Scientist: The target is proline dehydrogenase from an unclassified Streptomyces: MNLTTTAAICSSTGVLAAAVVTLRHNRRVFAWNRRNRLTDDAAKDLDDVDRYLKDVHELLCRFAQKPSTAADLGPLRTLRHVIEGYAGRPGVLRTELQDIVARCDAYLGTALKSPVSGPRSDLMVAAMEQEQARTRLAASVSGAQQRVRTLRRP

The starting design is a 64-residue minibinder: NEKFEEFKKSAKEFLEEFFEENEDEELSMEEFFKFQKKFRDLKKEYKDVDQEEIFEYLKELLKA

The predicted pose of the binder on its target:
Amino acid sequence: MNLTTTAAICSSTGVLAAAVVTLRHNRRVFAWNRRNRLTDDAAKDLDDVDRYLKDVHELLCRFAQKPSTAADLGPLRTLRHVIEGYAGRPGVLRTELQDIVARCDAYLGTALKSPVSGPRSDLMVAAMEQEQARTRLAASVSGAQQRVRTLRRP
Amino acid sequence: NEKFEEFKKSAKEFLEEFFEENEDEELSMEEFFKFQKKFRDLKKEYKDVDQEEIFEYLKELLKA
């Protein structure tokens, strides 16, 4: 082999190596940009869910302190609907949010009709059922809030 | 266990207070909420007892 043939082979190899490095770099940058957008969306969803969980927690604390009116239940129904939207998506909290929706429905189903009437013992059972449903929902909300705090830690 | 037997005694006393005063009258919303608060306090006092057993025992007493 002469020097011209050797130089031609080396030059062609260098051009192919540079093309491969360039293609690998471009694929890395594209994958990195895509991953960063997905991470940002997940972080936003986590922030939104955290806000809604706090709102539910505050409502349940309020219901534990004072008799509720029908107007007081409206905000919980609204939050239940919003959380159901997130529970329908794939995500790290899907199971927790599905449980919260189910327990919201159980708690809302214990609401007394107006006027409050019936045998005294039946109303006492209803009072315990409502309080038990509130406590179960509060526990699920607290557990989900703990998961959010864990997921946010560096 | 021994804690559950202690709870059963307290539960009967707790419910008798609410039954004996006004058995024939409907439960007011004030009494409803007061009962819920006392039920919460009872569960807190007996937190070492299975909370579902507490609920079911009280429900059985109320339906007896």
């Amino acid at each position: 082999m002469n020097l011209t043939t050797t130089a031609a082979i080396c030059s062609s190899t260098g051009v192919l190596a540079a093309a491969v490095v360039t293609l690998r770099h471009n694929r890395r940058v594209f994958a990195w940009n895509r991953r960063n957008r997905l991470t940002d969306d997940a972080a936003k969803d986590l922030d939104d869910v955290d806000r809604y969980l706090k709102d539910v927690h505050e409502l349940l604390c309020r219901f534990a302190q004072k008799p509720s009116t029908a107007a007081d239940l409206g905000p919980l129904r609204t939050l239940r609907h919003v959380i159901e939207g997130y529970a329908g998506r794939p995500g790290v909290l899907r199971t927790e949010l599905q449980d919260i929706v189910a327990r919201c429905d159980a708690y809302l189903g214990t609401a007394l009709k107006s006027p409050v009437s019936g045998p005294r013992s039946d109303l006492m059972v209803a009072a315990m059922e409502q309080e038990q449903a509130r406590t179960r929902l509060a526990a699920s909300v607290s557990g989900a809030q703990q998961r959010v705090r864990t997921l946010r830690r560096p | 266990n021994e804690k559950f037997e202690e709870f059963k005694k307290s539960a009967k006393e707790f419910l008798e207070e609410f039954f004996e005063e006004n058995e024939d009258e409907e439960l007011s919303m004030e009494e409803f909420f007061k009962f819920q608060k006392k039920f919460r306090d009872l569960k807190k006092e007996y937190k070492d007892v299975d909370q579902e057993e507490i609920f079911e025992y009280l429900k059985e007493l109320l339906k007896a």

Where do they meet?

Colleague: Binder helices 2 and 3 cover a hydrophobic patch formed by target M124, V125, A127 and M128, bordered by the charged R120, E131 and R136. Helix 2 also reaches target A64 through P67. Residues I number 64 or higher are the target's; the rest are the binder's. All structures and binding effects here are computed, not measured.

Scientist: Binder E26, in a loop, rests against target S117. Would you expect E26L to destabilise the complex?

Colleague: No, stability likely stays the same. Leucine only grazes R120, suggesting little surface for it to bury. The starting design remains the parent, the best design so far, on which each trial builds.

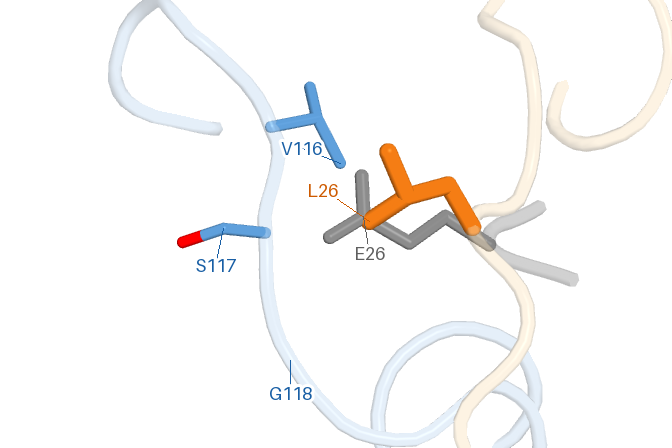
E26L near target V116, S117 and G118, with the old side chain gray, the new one orange and target residues blue. Each close-up shows one of several predicted models, with close polar atoms joined by dashes; a bond that most other predictions lack is treated as absent in the text.

Scientist: F32, in helix 2, contacts target L112, A126 and A127. Does F32L retain, exceed or fall short of the parent's binding?

Colleague: It is predicted to exceed it, and becomes the parent. Leucine keeps A127 and shifts onto L123 and M124. The smaller side chain may fit better against this target helix.

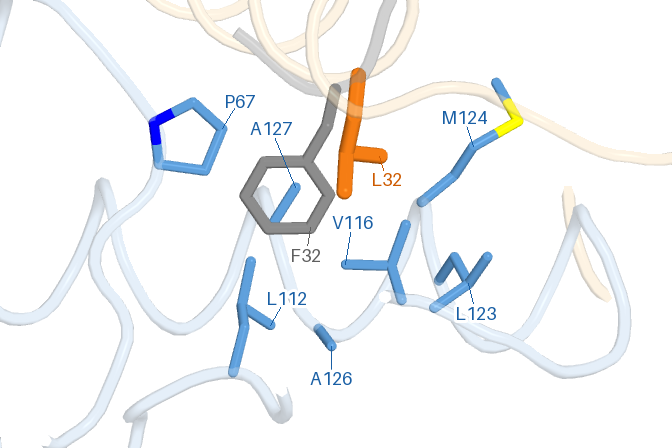
F32L with target L112, L123, M124 and A127.

Scientist: In helix 3, L58 touches target M128, while L62 touches M124, V125 and M128. Should L58Y with L62N strengthen or weaken binding?

Colleague: The pair is predicted to weaken it greatly. Tyrosine still meets M128, but asparagine keeps only M124. A polar amide probably suits this greasy patch poorly, though either mutation could contribute.

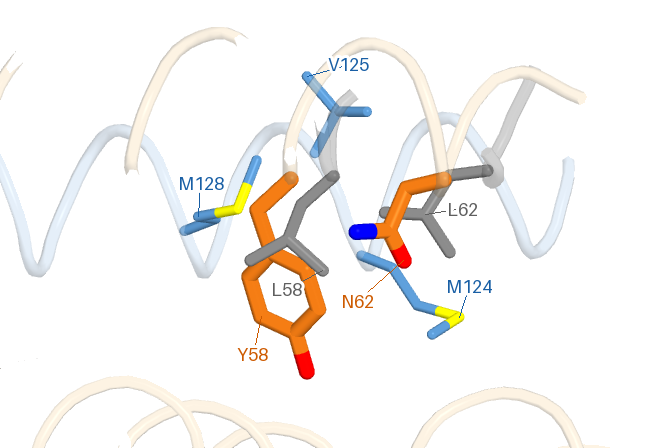
L58Y and L62N with target M124, V125 and M128.

Scientist: F33, in helix 2, lies along target A64 through P67. Would F33L destabilise the complex?

Colleague: No, stability is likely about the same, so the parent stays. Leucine retains Q65 and P67, suggesting the full ring is unnecessary.

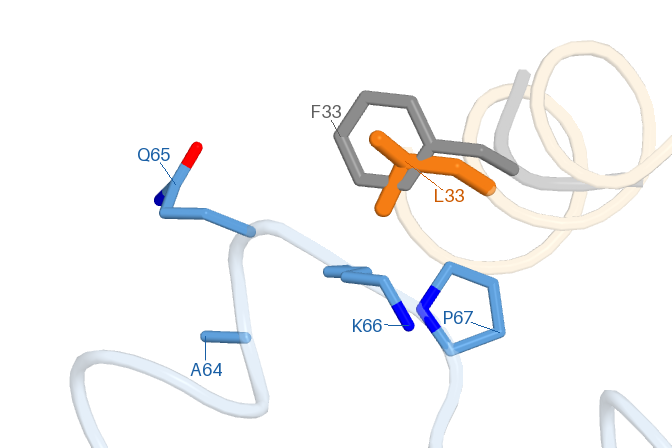
F33L beside target A64 through P67.

Scientist: Nearby, Q36 contacts target A127 and E131, and hydrogen-bonds to Q130 and the A127 backbone. How does Q36T compare with the parent?

Colleague: It is predicted to retain the parent's binding, and is not adopted. Threonine touches only E131. The lost hydrogen bonds may be worth little more than bonds to water.

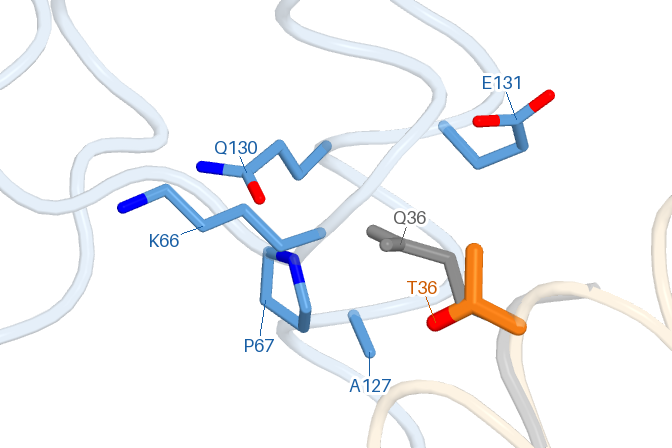
Q36T with target A127, Q130 and E131.

Scientist: F39 contacts target M128 and E131, R40 bonds to the A64 backbone and pairs with E131, and K59 touches V125. Do F39Y, R40L and K59D strengthen or weaken binding?

Colleague: They are predicted to weaken it. Y39 keeps its partners, but L40 loses the hydrogen bond and salt bridge, and D59 hardly reaches the target. Those losses may outweigh a new salt bridge from K43 to E131.

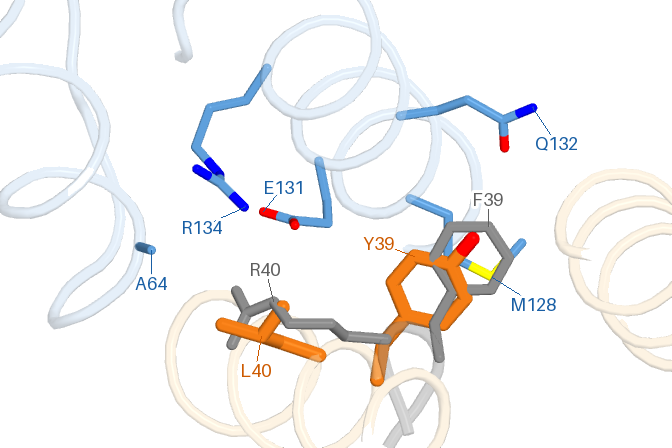
F39Y and R40L with target A64, M128 and E131.

Scientist: Q36 has its bonds to target A127 and Q130, while K63, ending helix 3, just brushes V125. Would Q36Y with K63Y destabilise the complex?

Colleague: No, it is likely stabilised, and both mutations enter the parent. Y36 spans K66, P67, A127 and E131, hydrogen-bonding to E131. Y63 covers S121 and V125 and hydrogen-bonds to D122. Both rings plausibly add buried surface, but their contributions aren't separated.

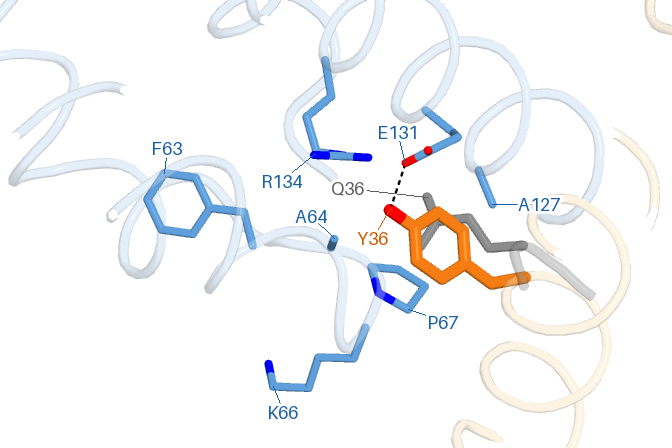
Q36Y among target K66, P67, A127 and E131.

Scientist: L32 now touches target P67, L123 and M124. Does L32P match, exceed or fall short of the parent?

Colleague: Its predicted binding falls far short. Proline still meets L123 and M124, but lacks a backbone NH and probably distorts helix 2. The preceding loop also rearranges its bonds to R120.

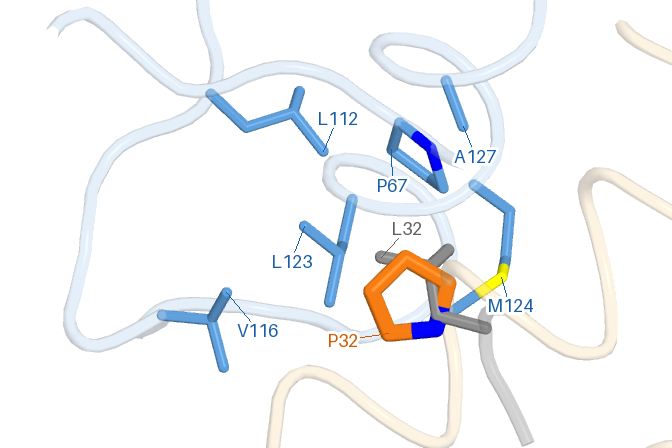
L32P with target P67, L123 and M124.

Scientist: Loop residue E23 grazes target R120, L62 contacts S121, M124 and V125, and Y63 contacts S121, D122 and V125. Do E23Y, L62Q and Y63H strengthen or weaken binding?

Colleague: They are predicted to weaken it sharply. Y23 and H63 make no lasting contact, and Q62 keeps S121 and V125 but loses M124. Reduced hydrophobic cover from helix 3 is a plausible cause.

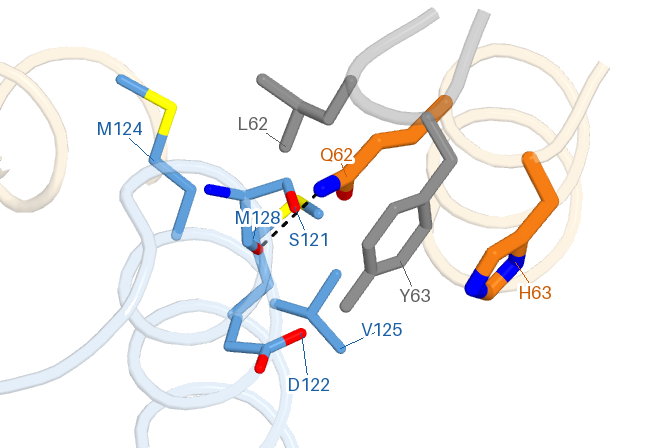
L62Q and Y63H with target S121, D122, M124 and V125.

Scientist: K37, in helix 2, has no steady partner, and L58 touches target M128. Would K37L with L58V destabilise the complex?

Colleague: Yes, it is likely destabilised. L37 skims A64 and Q65, and V58 still meets M128, so the contacts explain little. Valine's shorter reach or lower helix propensity might matter.

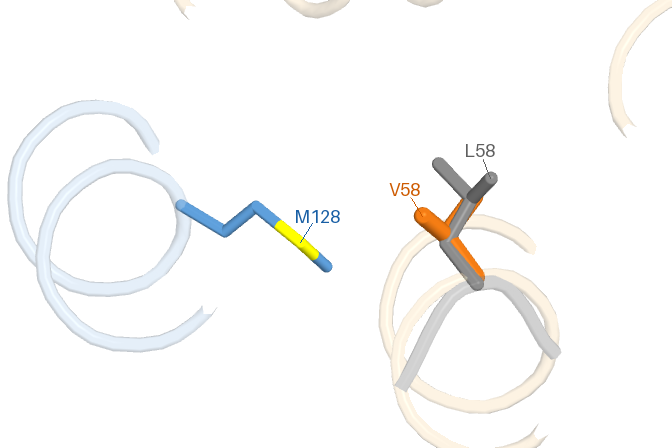
L58V beside target M128.

Scientist: F55, in helix 3, lies against target M128, E129 and Q132. Does F55R retain the parent's binding, exceed it or fall short?

Colleague: It is predicted to fall short. Arginine gains a salt bridge to E129 and a hydrogen bond to Q132 but leaves M128, and K43 loses its bond to Q132. The new polar contacts apparently cannot replace the ring's packing.

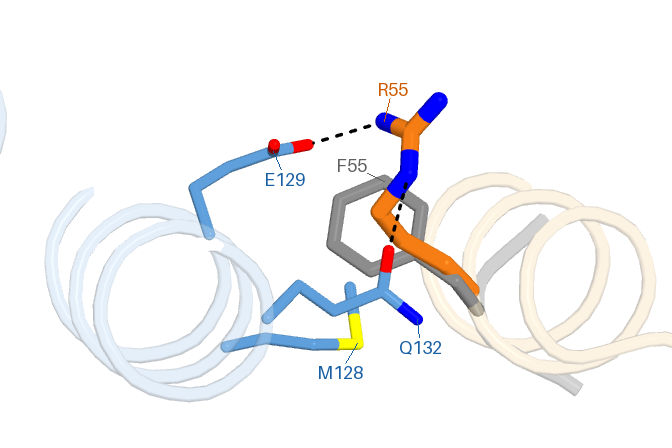
F55R with target M128, E129 and Q132.

Scientist: In helix 1, F18 touches target M124 and F19 touches R120 and M124; loop residue E25 grazes R120. Do F18Q, F19W and E25D strengthen or weaken binding?

Colleague: Predicted binding weakens. W19 keeps both partners and D25 gains a backbone hydrogen bond with R120, but Q18 leaves M124. Uncovering that methionine may be the cost.

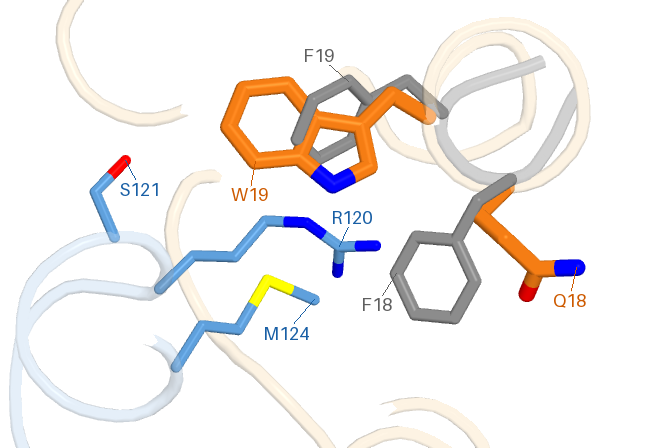
F18Q and F19W near target R120 and M124.

Scientist: F19 and L62 both touch target M124, and E52, in helix 3, pairs with R136. Would F19H, E52S and L62M destabilise the complex?

Colleague: Yes, that is the prediction. H19 hydrogen-bonds to R120 but leaves M124, S52 loses the salt bridge, and M62 trades V125 for M128. Poorer hydrophobic packing may contribute, though no mutation is isolated.

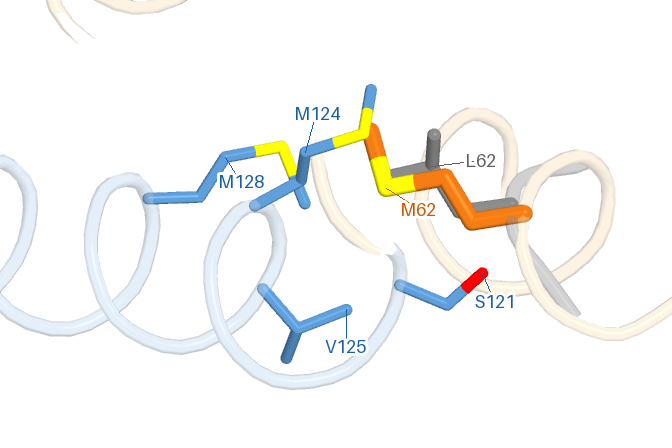
L62M with target M124, V125 and M128.

Scientist: L62 sits on target M124 and V125, its backbone bonded to S121. How does L62F alone compare with the parent?

Colleague: Its computed binding falls short. The ring adds M128, but the S121 bond disappears and contacts around R120 shift. It may be too bulky to let the binder sit as before.

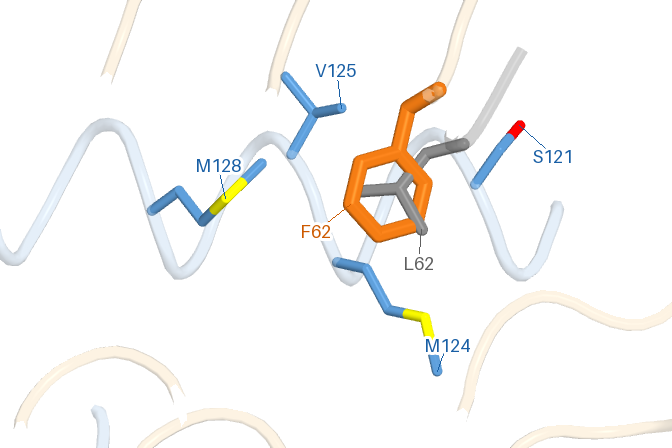
L62F with target S121, M124, V125 and M128.

Scientist: In helix 2, F35 covers target M124 and M128, and K43 contacts E131 and Q132; K59 touches V125. Do F35I, K43S and K59A strengthen or weaken binding?

Colleague: They are predicted to weaken it severely. No reliable bound arrangement emerges, so the new contacts are unknown. Losing the central ring could matter, but all three side chains shrink.

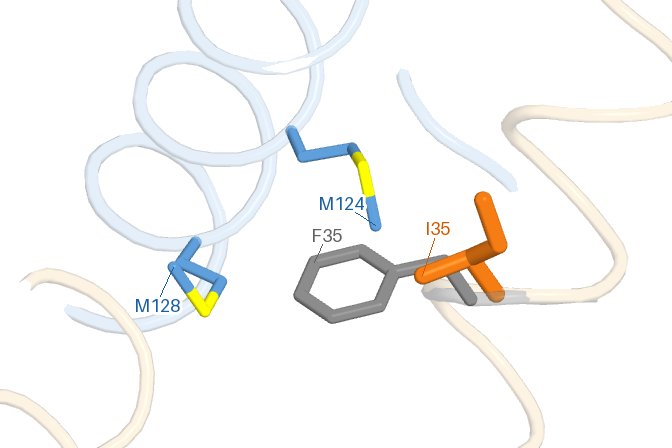
F35I with target M124 and M128.

Scientist: F33 touches target Q65 through P67, F39 touches M128 and E131, and L62 touches S121, M124 and V125. Would F33T, F39Y and L62I destabilise the complex?

Colleague: No, it is likely stabilised, and this becomes the parent. T33 retains K66 and P67, and Y39 keeps both partners. I62 adds M128 while preserving the S121 bond, which may improve the fit, though the gain belongs to the trio.

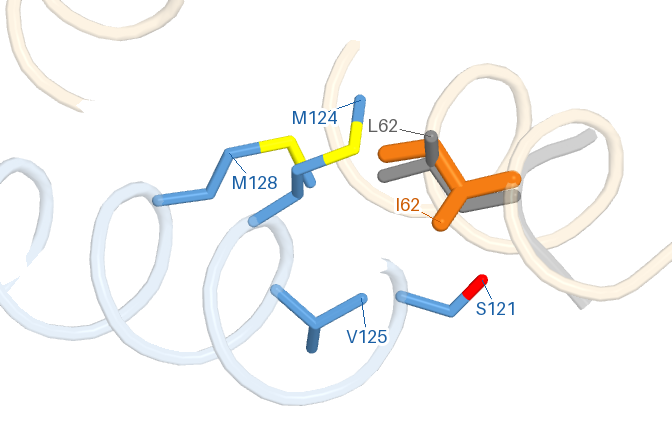
L62I with target S121, M124, V125 and M128.

Scientist: E25 now has a backbone hydrogen bond and a salt bridge to target R120. Does E25D retain, exceed or fall short of the parent's binding?

Colleague: It is expected to retain it, and the parent stands. Aspartate keeps only the backbone bond, suggesting the salt bridge adds little.

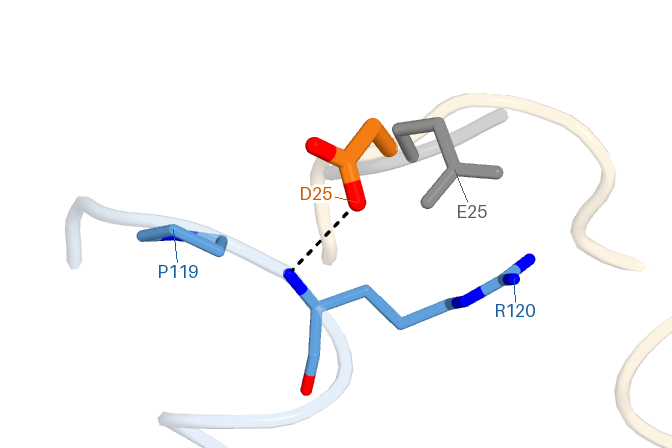
E25D beside target P119 and R120.

Scientist: E52 forms a salt bridge with target R136. Does E52K strengthen or weaken binding?

Colleague: Neither; predicted binding stays about the same, and E52 is kept. Lysine finds no steady partner. The bridge probably lies at the rim, where water screens charges.

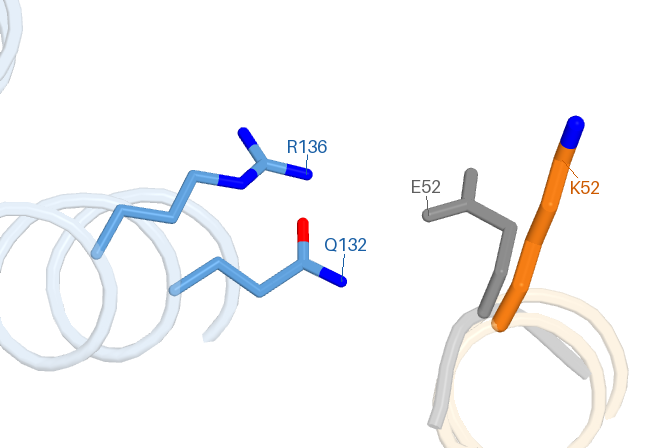
E52K near target Q132 and R136.

Scientist: In the loop, E26 skims target G118 and R120, and S28 skims V116; Y63 covers S121 and V125 and bonds to D122. Would E26D, S28R and Y63F destabilise the complex?

Colleague: No, stability likely stays the same, so the parent remains. D26 meets G118, R28 makes only glancing contact, and binder F63 keeps the packing without the D122 bond. The ring may matter more than its hydroxyl.

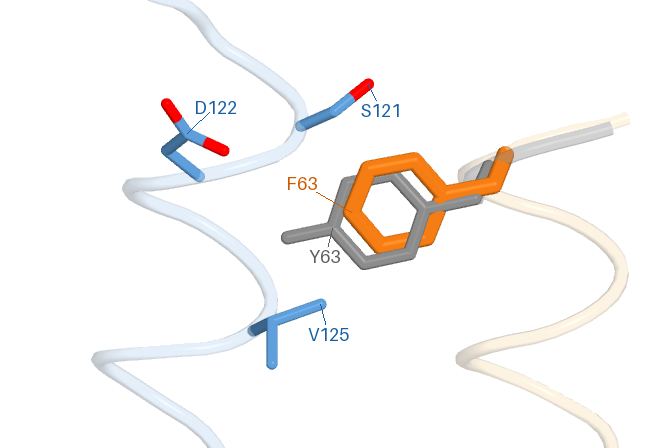
Y63F with target S121, D122 and V125.

Scientist: Which design is best overall?

Colleague: The one carrying F32L, F33T, Q36Y, F39Y, L62I and K63Y. Its interface is confidently modelled, and it is predicted to bind far better than the start: NEKFEEFKKSAKEFLEEFFEENEDEELSMEELTKFYKKYRDLKKEYKDVDQEEIFEYLKELIYA

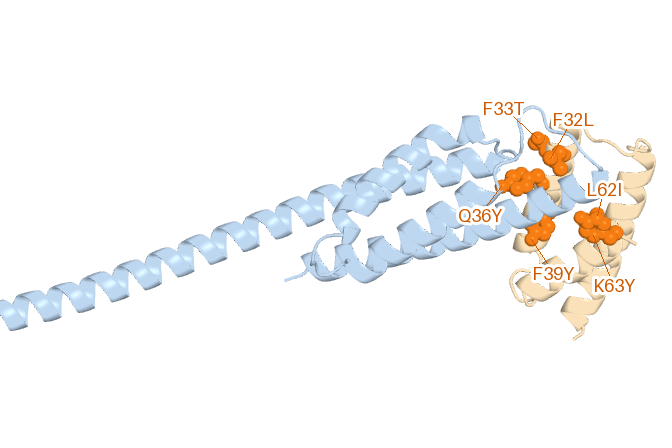
The final complex, with the target pale blue, the binder pale orange and side chains that differ from the start as orange spheres.

Scientist: What does this target want from a binder?

Colleague: The predictions favor close hydrophobic cover of target M124, V125 and M128. Single mutations support leucine at binder position 32 and phenylalanine at 55. Grouped mutations suggest, less directly, phenylalanines at 18, 19 and 35, leucine at 58, isoleucine or leucine at 62, and aromatic rings at 36 and 63. Around that core, the best design keeps a ring at 39, R40 paired with target E131, and loop backbone bonds to target R120, while the salt bridges from 25 and 52 seem dispensable.

They disfavor proline at 32, phenylalanine at 62, and trading hydrophobic contact with the target's two methionines for polar side chains, even ones that make new hydrogen bonds.